User: I have a flavodoxin domain-containing protein from Agriterribacter and a 63-residue minibinder.

Target: MKSVIVYKGKYGATRQYAGWLGEALHMPLKTPEELQDADIKMHDLIIAGSSVYIGRLLIRDWLKQHAGVLKNKKILLFVVCGSNNPKDHEQIIKQNIPGGLFGPDNIFFLPGRLVQSRLSWKDRFMLNIGAMLVKDPEAKKFMRQDRDNVKIENISAVISRSESLRAADHSPSGV

Starting binder: MTKKQKFRKFLLKILIFFYKDNFGDDDDDEDVKEMEAYLNSDDDEIDENVIKRVFYGLEVVPN

Structure prediction before any mutation:
């Protein structure tokens, strides 16, 4: 069974999760530019990883461009996201993912990190604008608070699901 | 329109501008639609969960 991890991130948390998955599952890592239709066709299992930027998945265009080929593959998605709110997750899925591309058990939201001094000036400015618009003091504080929740333990469910999908390839289709 | 409401709408216009500059003009973006609906209304309030959703999703690590 040939498998691959394709990921896109901006600040490094997505690459870190992809690296831990690659080691645990013995999968090569690729960028979206390195994995096009011909490459996708040669694989049986694909794990896609992306960070969220201002409500958008960075890997969104790649998913849309290759959806026709990806529909025929076993495919998982991990999303690096600061929010643990299911409503936020539903909106991200709705806005970014072609309908029917992933089953509900095949999308995973993983915690990220926020280090405001390391943001680009544009991202830092946008975050400050957002924080000014929010009235709830606890939400405003959360938006401005540095945090690092990236931990190797967070990938356990992705590993388990990947192994389940690999095992299902060994089972014949049946009634 | 109150002075506070004018300032909040000004900030929201800036946010929408940078959002579209990053991602282009996608007519099907529900977050953008909701933000623009607030700009065009007499309502004093935007659903803060729209703003929170956008920014709680931001992934950041050192460059």
């Amino acid at each position: 069974m040939k498998s691959v991890i394709v990921y896109k991130g901006k600040y490094g948390a997505t690459r870190q999760y992809a690296g831990w998955l690659g080691e645990a599952l013995h999968m090569p890592l690729k960028t979206p530019e390195e994995l096009q239709d011909a490459d996708i066709k040669m694989h049986d299992l694909i794990i896609a990883g992306s960070s969220v930027y201002i409500g958008r998945l960075l890997i969104r265009d790649w998913l849309k461009q290759h959806a026709g080929v990806l529909k025929n593959k076993k495919i998982l998605l991990f999303v690096v996201c600061g929010s643990n709110n299911p409503k936020d997750h539903e909106q991200i899925i709705k806005q970014n993912i072609p309908g029917g591309l992933f089953g509900p058990d095949n999308i995973f939201f993983l915690p990220g990190r926020l280090v405001q001094s390391r943001l680009s000036w544009k991202d830092r400015f946008m975050l400050n604008i957002g924080a000014m618009l929010v009235k709830d003091p606890e939400a405003k504080k959360f938006m401005r608070q540095d945090r690092d929740n990236v931990k190797i333990e967070n990938i356990s469910a992705v590993i388990s699901r990947s192994e389940s999908l690999r095992a299902a390839d060994h089972s014949p289709s049946g009634v | 329109m109150t002075k506070k409401q004018k300032f909040r709408k000004f900030l929201l216009k800036i946010l929408i501008f940078f959002y579209k500059d990053n991602f282009g003009d996608d007519d099907d973006d529900e977050d953008v639609k909701e933000m623009e609906a607030y700009l065009n209304s007499d309502d004093d309030e935007i659903d803060e969960n729209v703003i929170k959703r956008v920014f709680y999703g931001l992934e950041v690590v050192p460059n």

How does the binder sit?

Model: Its first and third helices lie against the target helix bearing Met126 and Leu133. Binder Phe23 rests on the target's Tyr53 loop, an acidic binder loop faces target Arg56 and Arg60, and the tail reaches target Ala13 and Arg113. All structures and outcomes here are predictions, with no experiment behind them. Each mutant is compared with the baseline, the best design so far. Edited residues are the binder's; their contact partners are the target's.

User: What do Ile14Tyr and Glu45Arg do?

Model: Predicted affinity decreases. Ile14 originally touches Phe125, and Glu45 grazes Lys135. Arginine might repel that lysine, but the mutant's pose is too uncertain to tell.

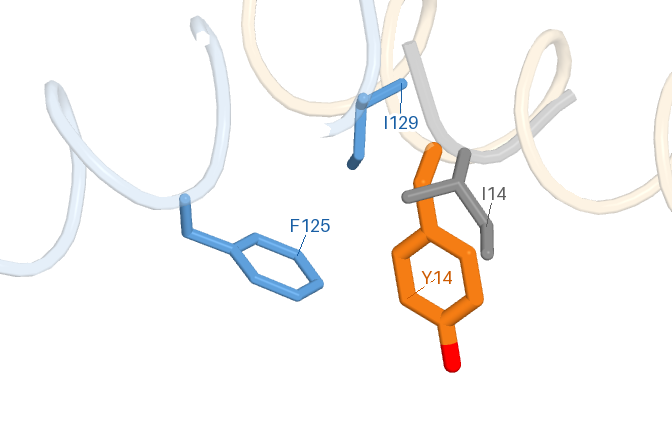
Ile14Tyr near target Phe125 and Ile129, with old side chains gray, new ones orange and target residues blue. Each close-up shows one of several predicted models, with close polar atoms joined by dashes; some don't hold up in repeat predictions, and the text doesn't count them.

User: And Phe23Lys with Lys52Gln?

Model: Predicted binding is essentially unchanged. Position 23 trades packing on Tyr53, Ile54 and Arg56 for a backbone hydrogen bond to Arg56. Gln52 gives up the Asp136 salt bridge and touches Met143. New hydrogen bonds from binder Asn22 may compensate.

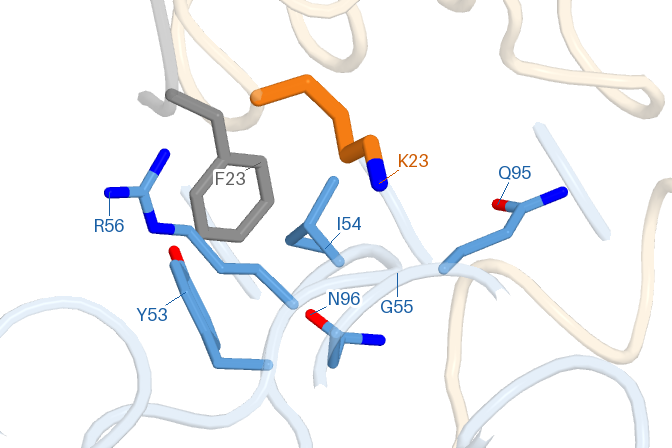
Phe23Lys beside target Tyr53, Ile54 and Arg56.

User: What about Arg53Met and Asn63Tyr?

Model: This is a predicted loss. Met53 keeps Gln91 and adds Gly55 and Ile92, but leaves Asp88, whose charge probably suits arginine better. Tyr63 rests on Arg118, which asparagine only brushes.

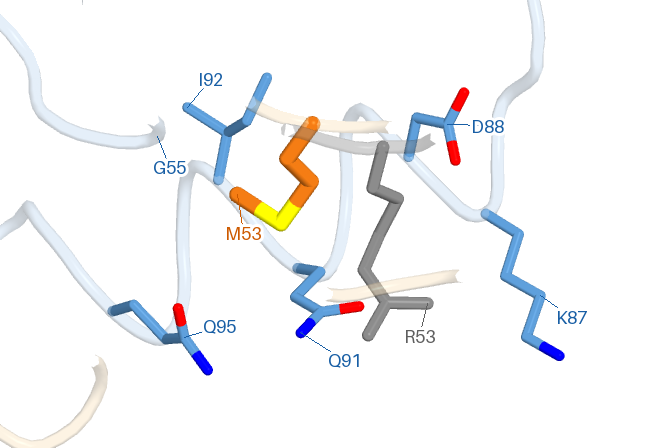
Arg53Met near target Asp88, Gln91 and Ile92.

User: Phe18Val with Val61Ile?

Model: The pair is expected to reduce affinity. Ile61 retains its neighbours and adds a backbone hydrogen bond with target Tyr11. The smaller Val18 loses Phe125, which may outweigh that.

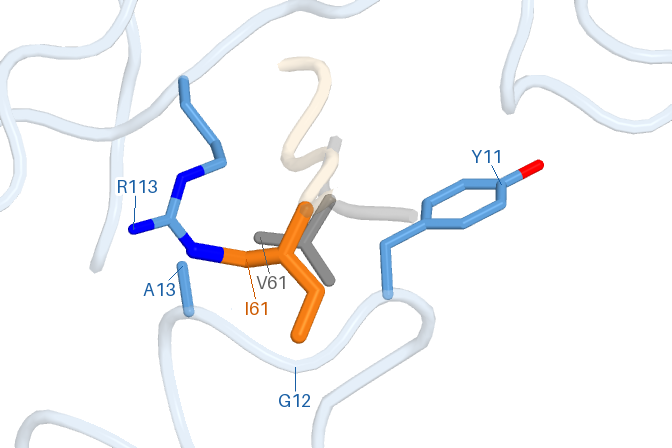
Val61Ile against target Tyr11, Gly12, Ala13 and Arg113.

User: How do Leu11Ile and Val60Leu fare?

Model: The mutant scores below the baseline, and cannot be placed reliably. Leu11 normally fits against Ile129, Met132 and Leu133, and Val60 against Leu114 and Leu119. Both edits preserve hydrophobicity, so shape may matter.

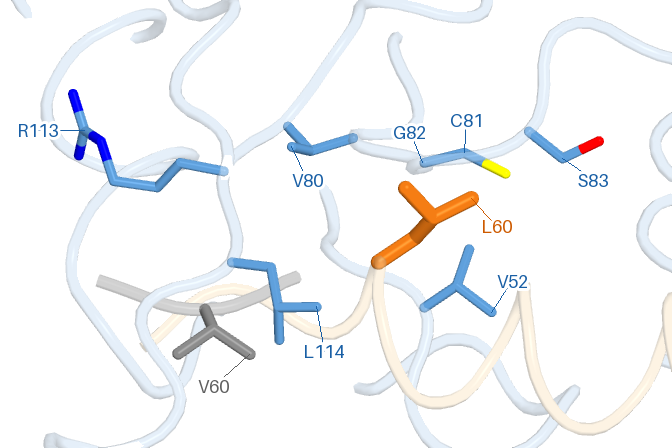
Val60Leu, laid onto the earlier pose, near target Val80, Arg113 and Leu114.

User: Asp31Val and Leu58Val?

Model: Predicted affinity stays about level. Val31 packs against Gly55 and Gln95, where aspartate makes little contact, while position 58 swaps Tyr53 for Leu114. Binder Asp26 loses its Arg56 salt bridge, perhaps offsetting the extra packing.

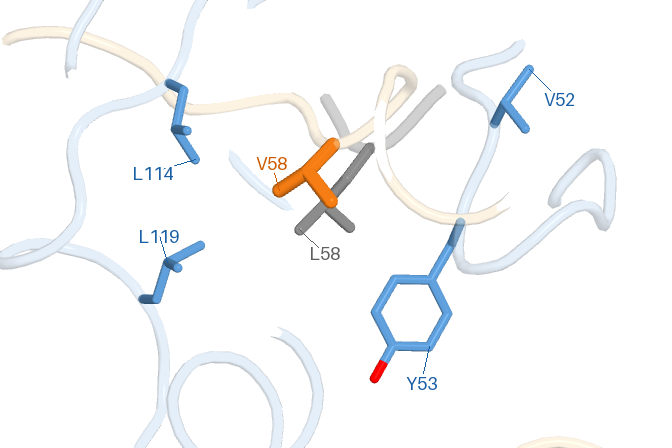
Leu58Val near target Tyr53 and Leu114.

User: What happens with Ile51Phe and Arg53Thr?

Model: Predicted binding is reduced. Phe51 keeps Leu133 but loses Gly130 and Val134, suggesting that the ring fits poorly. Thr53 gains a backbone hydrogen bond with Gly55 but no longer reaches Asp88.

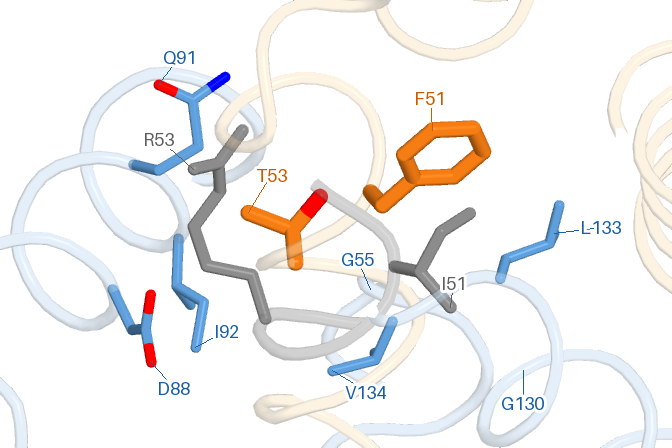
Arg53Thr and Ile51Phe with target Asp88, Gln91, Leu133 and Val134.

User: Leu11Gln plus Phe55Leu?

Model: Predicted affinity drops. Polar Gln11 lets go of Ile129 and Met132, and the smaller Leu55 loses Met126 and Leu127. Both leave this hydrophobic helix less covered, a plausible cause.

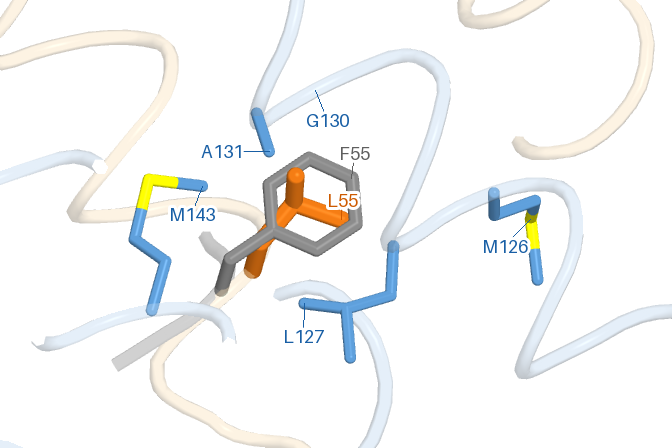
Phe55Leu near target Met126, Leu127, Gly130 and Met143.

User: And Arg53Met paired with Leu58Ile?

Model: This mutant scores below the baseline. Met53 still touches Asp88 and Gln91, though without a positive charge. Ile58 leaves Tyr53 and merely skims Val52. Either edit could be responsible.

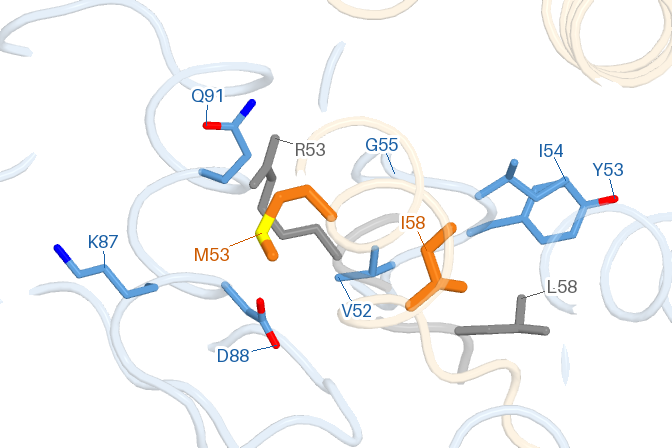
Leu58Ile and Arg53Met near target Val52, Tyr53, Asp88 and Gln91.

User: Phe23Glu, Arg53Asn and Pro62Gln together?

Model: They are expected to reduce affinity. They replace the side chains resting on the Tyr53 loop, Asp88 and Arg113, respectively. With no dependable pose, the cause stays unclear.

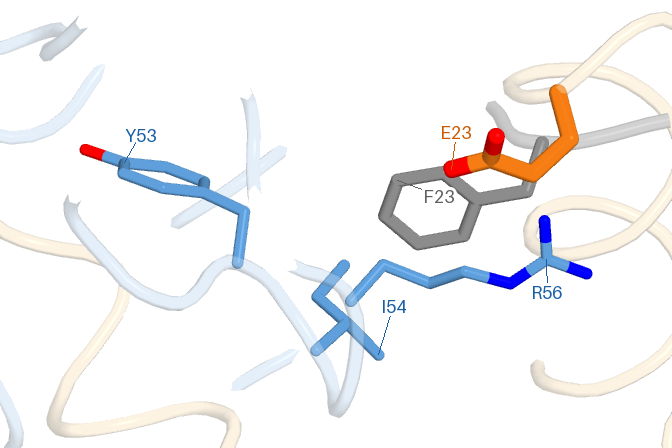
Phe23Glu, laid onto the earlier pose, beside target Tyr53, Ile54 and Arg56.

User: What about Asn22Gly and Asp29Asn?

Model: Predicted binding hardly moves. Asn22 has only glancing contacts for glycine to lose. Asn29 exchanges the Arg56 salt bridge for a hydrogen bond to Gln95, while binder Asp27 takes over pairing with Arg56 and Arg60, so the loop's acids seem partly interchangeable.

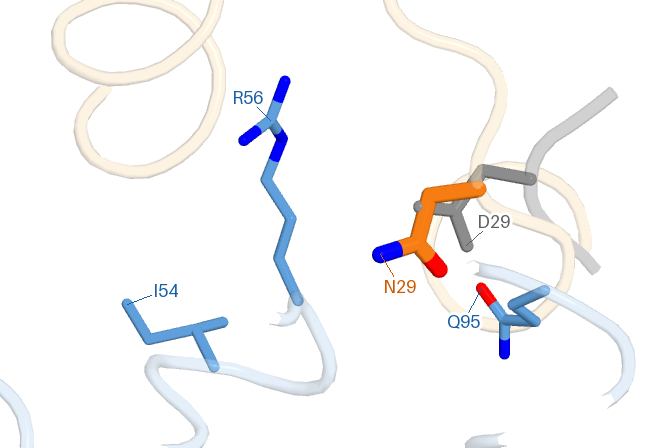
Asp29Asn near target Arg56 and Gln95.

User: Asp29Val with Glu59Tyr?

Model: Predicted affinity increases, making this the baseline. Val29 replaces a salt bridge with packing on Arg56, Arg60 and Gln95, and binder Asp27 pairs with the arginines. Tyr59 abandons glutamate's hydrogen bonds to Ala13 and Ser51 for Gly82, Leu114 and Phe142. Added nonpolar contact from either edit may help.

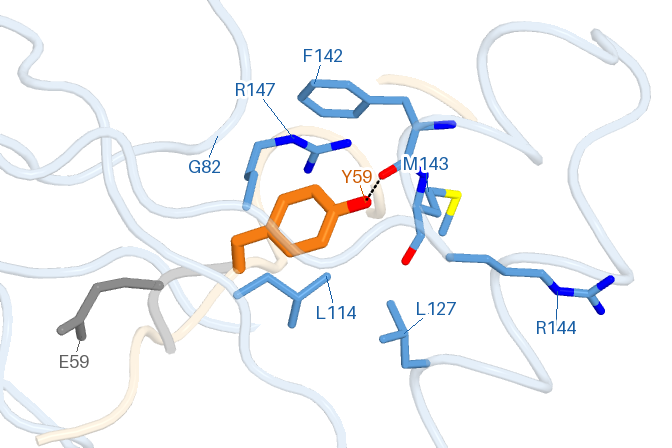
Glu59Tyr among target Gly82, Leu114 and Phe142.

User: Tyr19Gln and Tyr59Lys?

Model: The result is a large predicted loss, with no trustworthy pose. The edits remove one ring from Ile54 and Arg56 and another from Leu114 and Phe142. Flexible polar side chains may replace that packing poorly.

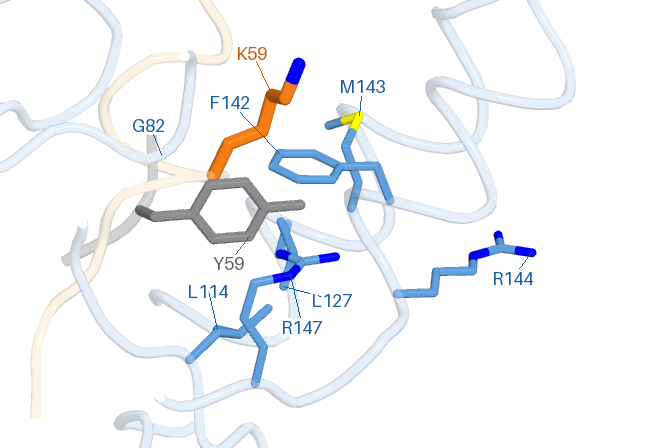
Tyr59Lys, laid onto the earlier pose, near target Leu114, Phe142 and Arg147.

User: How about Arg8Trp and Arg53His?

Model: Predicted affinity decreases sharply. In the baseline, Arg8 hydrogen-bonds to the Leu133 backbone and Arg53 lies against Asp88 and Gln91. Rings may lack arginine's flexible reach, though the mutant's placement is unresolved.

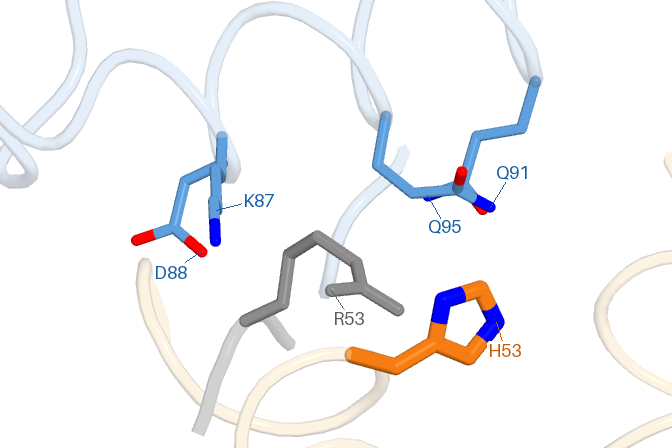
Arg53His, laid onto the earlier pose, near target Asp88 and Gln91.

User: Leu15Tyr with Asp31Gly?

Model: Predicted binding is reduced. Tyr15 keeps Met126 and adds Ile54, but Gly31 loses the hydrogen bonds that aspartate now makes to Gln95. Glycine may also loosen the binder's second helix.

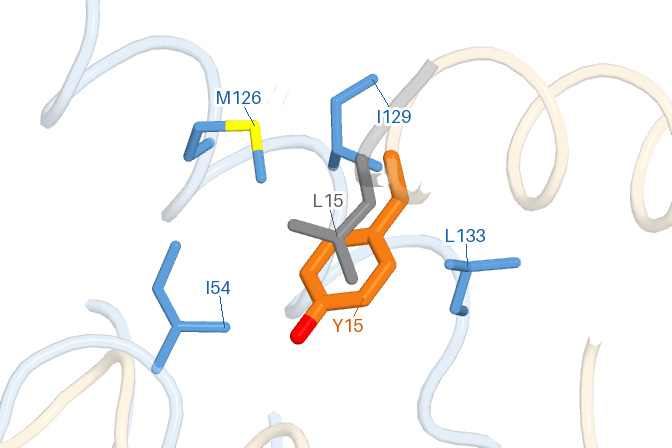
Leu15Tyr near target Ile54 and Met126.

User: What do Val54Phe and Phe55Tyr do?

Model: They are expected to enhance affinity, and both carry forward. Phe54 still packs on Ile54 and adds a backbone hydrogen bond with it. Tyr55 hydrogen-bonds to the backbone of Met126 and Gly130 while covering Leu127 and Met143. Their separate contributions are unknown.

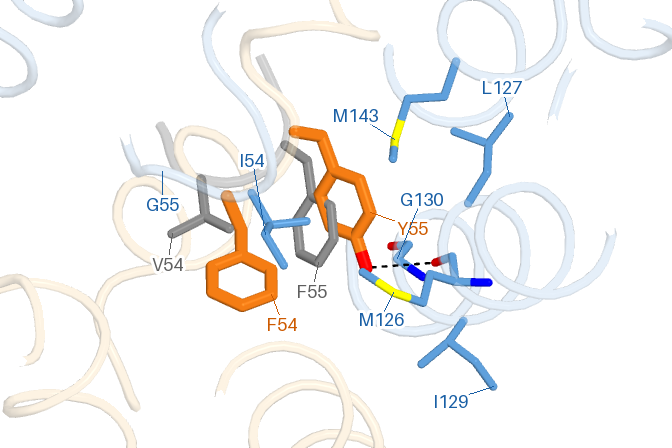
Phe55Tyr and Val54Phe against target Ile54, Met126, Gly130 and Met143.

User: Glu48Asp, Tyr55Phe and Tyr59Glu?

Model: The mutant scores above the baseline and replaces it. The shorter Asp48 adds a salt bridge with Lys135 and a hydrogen bond to the Asp136 backbone. Phe55 keeps the packing, so the hydroxyl appears dispensable. Tyr59 is only loosely engaged in the outgoing baseline, whereas Glu59 hydrogen-bonds to Ala13, Thr14 and Ser51.

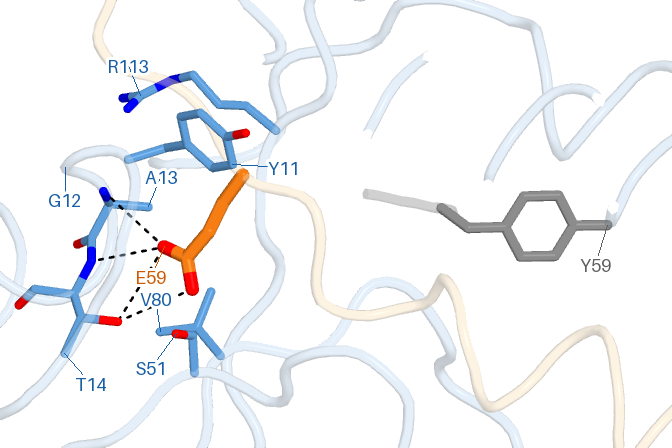
Tyr59Glu, with the old binder laid onto the new pose, near target Ala13, Thr14 and Ser51.

User: Leu58Trp with Glu59Tyr?

Model: This is a predicted gain and becomes the baseline. Trp58 leaves Leu119, keeps Tyr53, Asp123 and Leu127, and adds Ile54 and Met126, its broad ring spanning target loop and helix. Tyr59 trades glutamate's hydrogen bonds for Phe142 and Met143. Improved mutants have carried either residue at 59, so its preference probably depends on context.

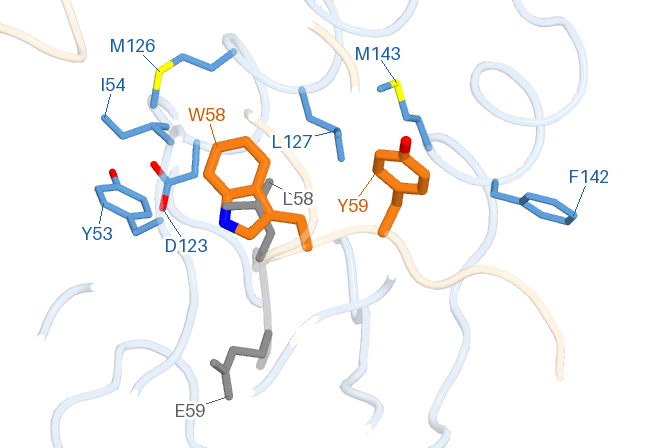
Leu58Trp and Glu59Tyr against target Tyr53, Met126, Phe142 and Met143.

User: And Val29Asp, Trp58Ile and Tyr59Glu?

Model: Predicted binding is greatly reduced. Asp29 loses valine's packing on Arg56 and Arg60. Ile58 withdraws from tryptophan's site to Tyr11 and Leu119, and Glu59 leaves Phe142 and Met143 to bond with Thr14 and Ser51. Those bonds apparently cannot offset the lost packing.

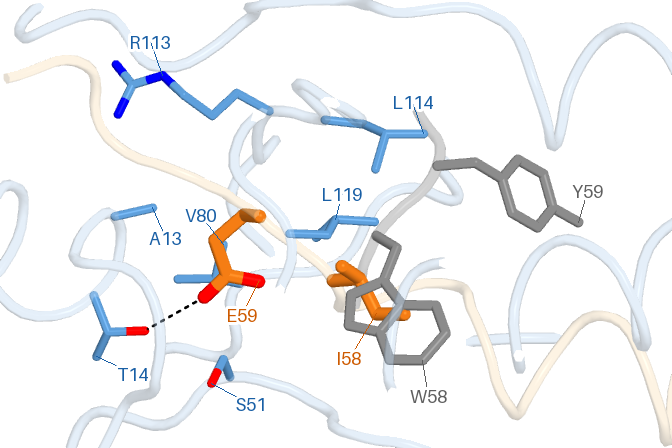
Trp58Ile and Tyr59Glu near target Thr14, Ser51 and Leu119.

User: Which design is best overall?

Model: The one carrying Asp29Val, Glu48Asp, Val54Phe, Leu58Trp and Glu59Tyr. Its modelled interface is confident, and its predicted affinity is far above the start's.

Final binder: MTKKQKFRKFLLKILIFFYKDNFGDDDDVEDVKEMEAYLNSDDDEIDDNVIKRFFYGWYVVPN

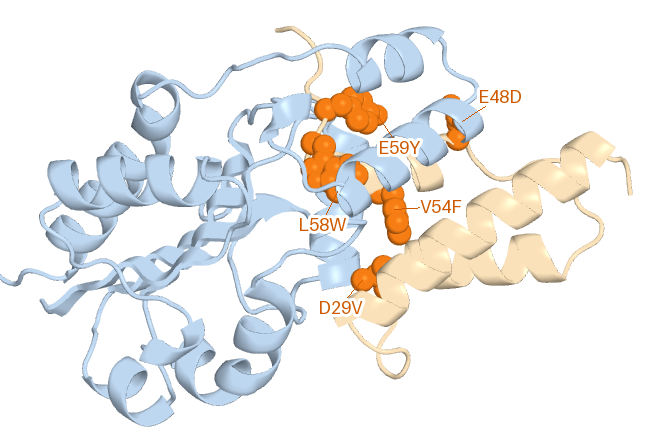
The final complex, target pale blue and binder pale orange, with side chains that differ from the start as orange spheres.

User: What does this target want from a binder?

Model: The predictions favor broad hydrophobic coverage of the target helix from Met126 to Leu133, using binder Leu11, Phe18, Ile51, an aromatic ring at 55 and Trp58. Binder Tyr19, Phe23 and Phe54 cover the target's Ile54 loop, and Tyr59, alongside Trp58, reaches target Phe142 and Met143.

Around that core, they favor binder Arg53 facing target Asp88, Asp48 beside target Lys135, and Val29 with an acidic neighbour against target Arg56 and Arg60.

Edits never come singly here, so individual preferences remain inferences. Still, the predictions argue against replacing binder Arg53 or Leu11, shrinking Phe18 or Phe55, and placing isoleucine at 58 or lysine at 59.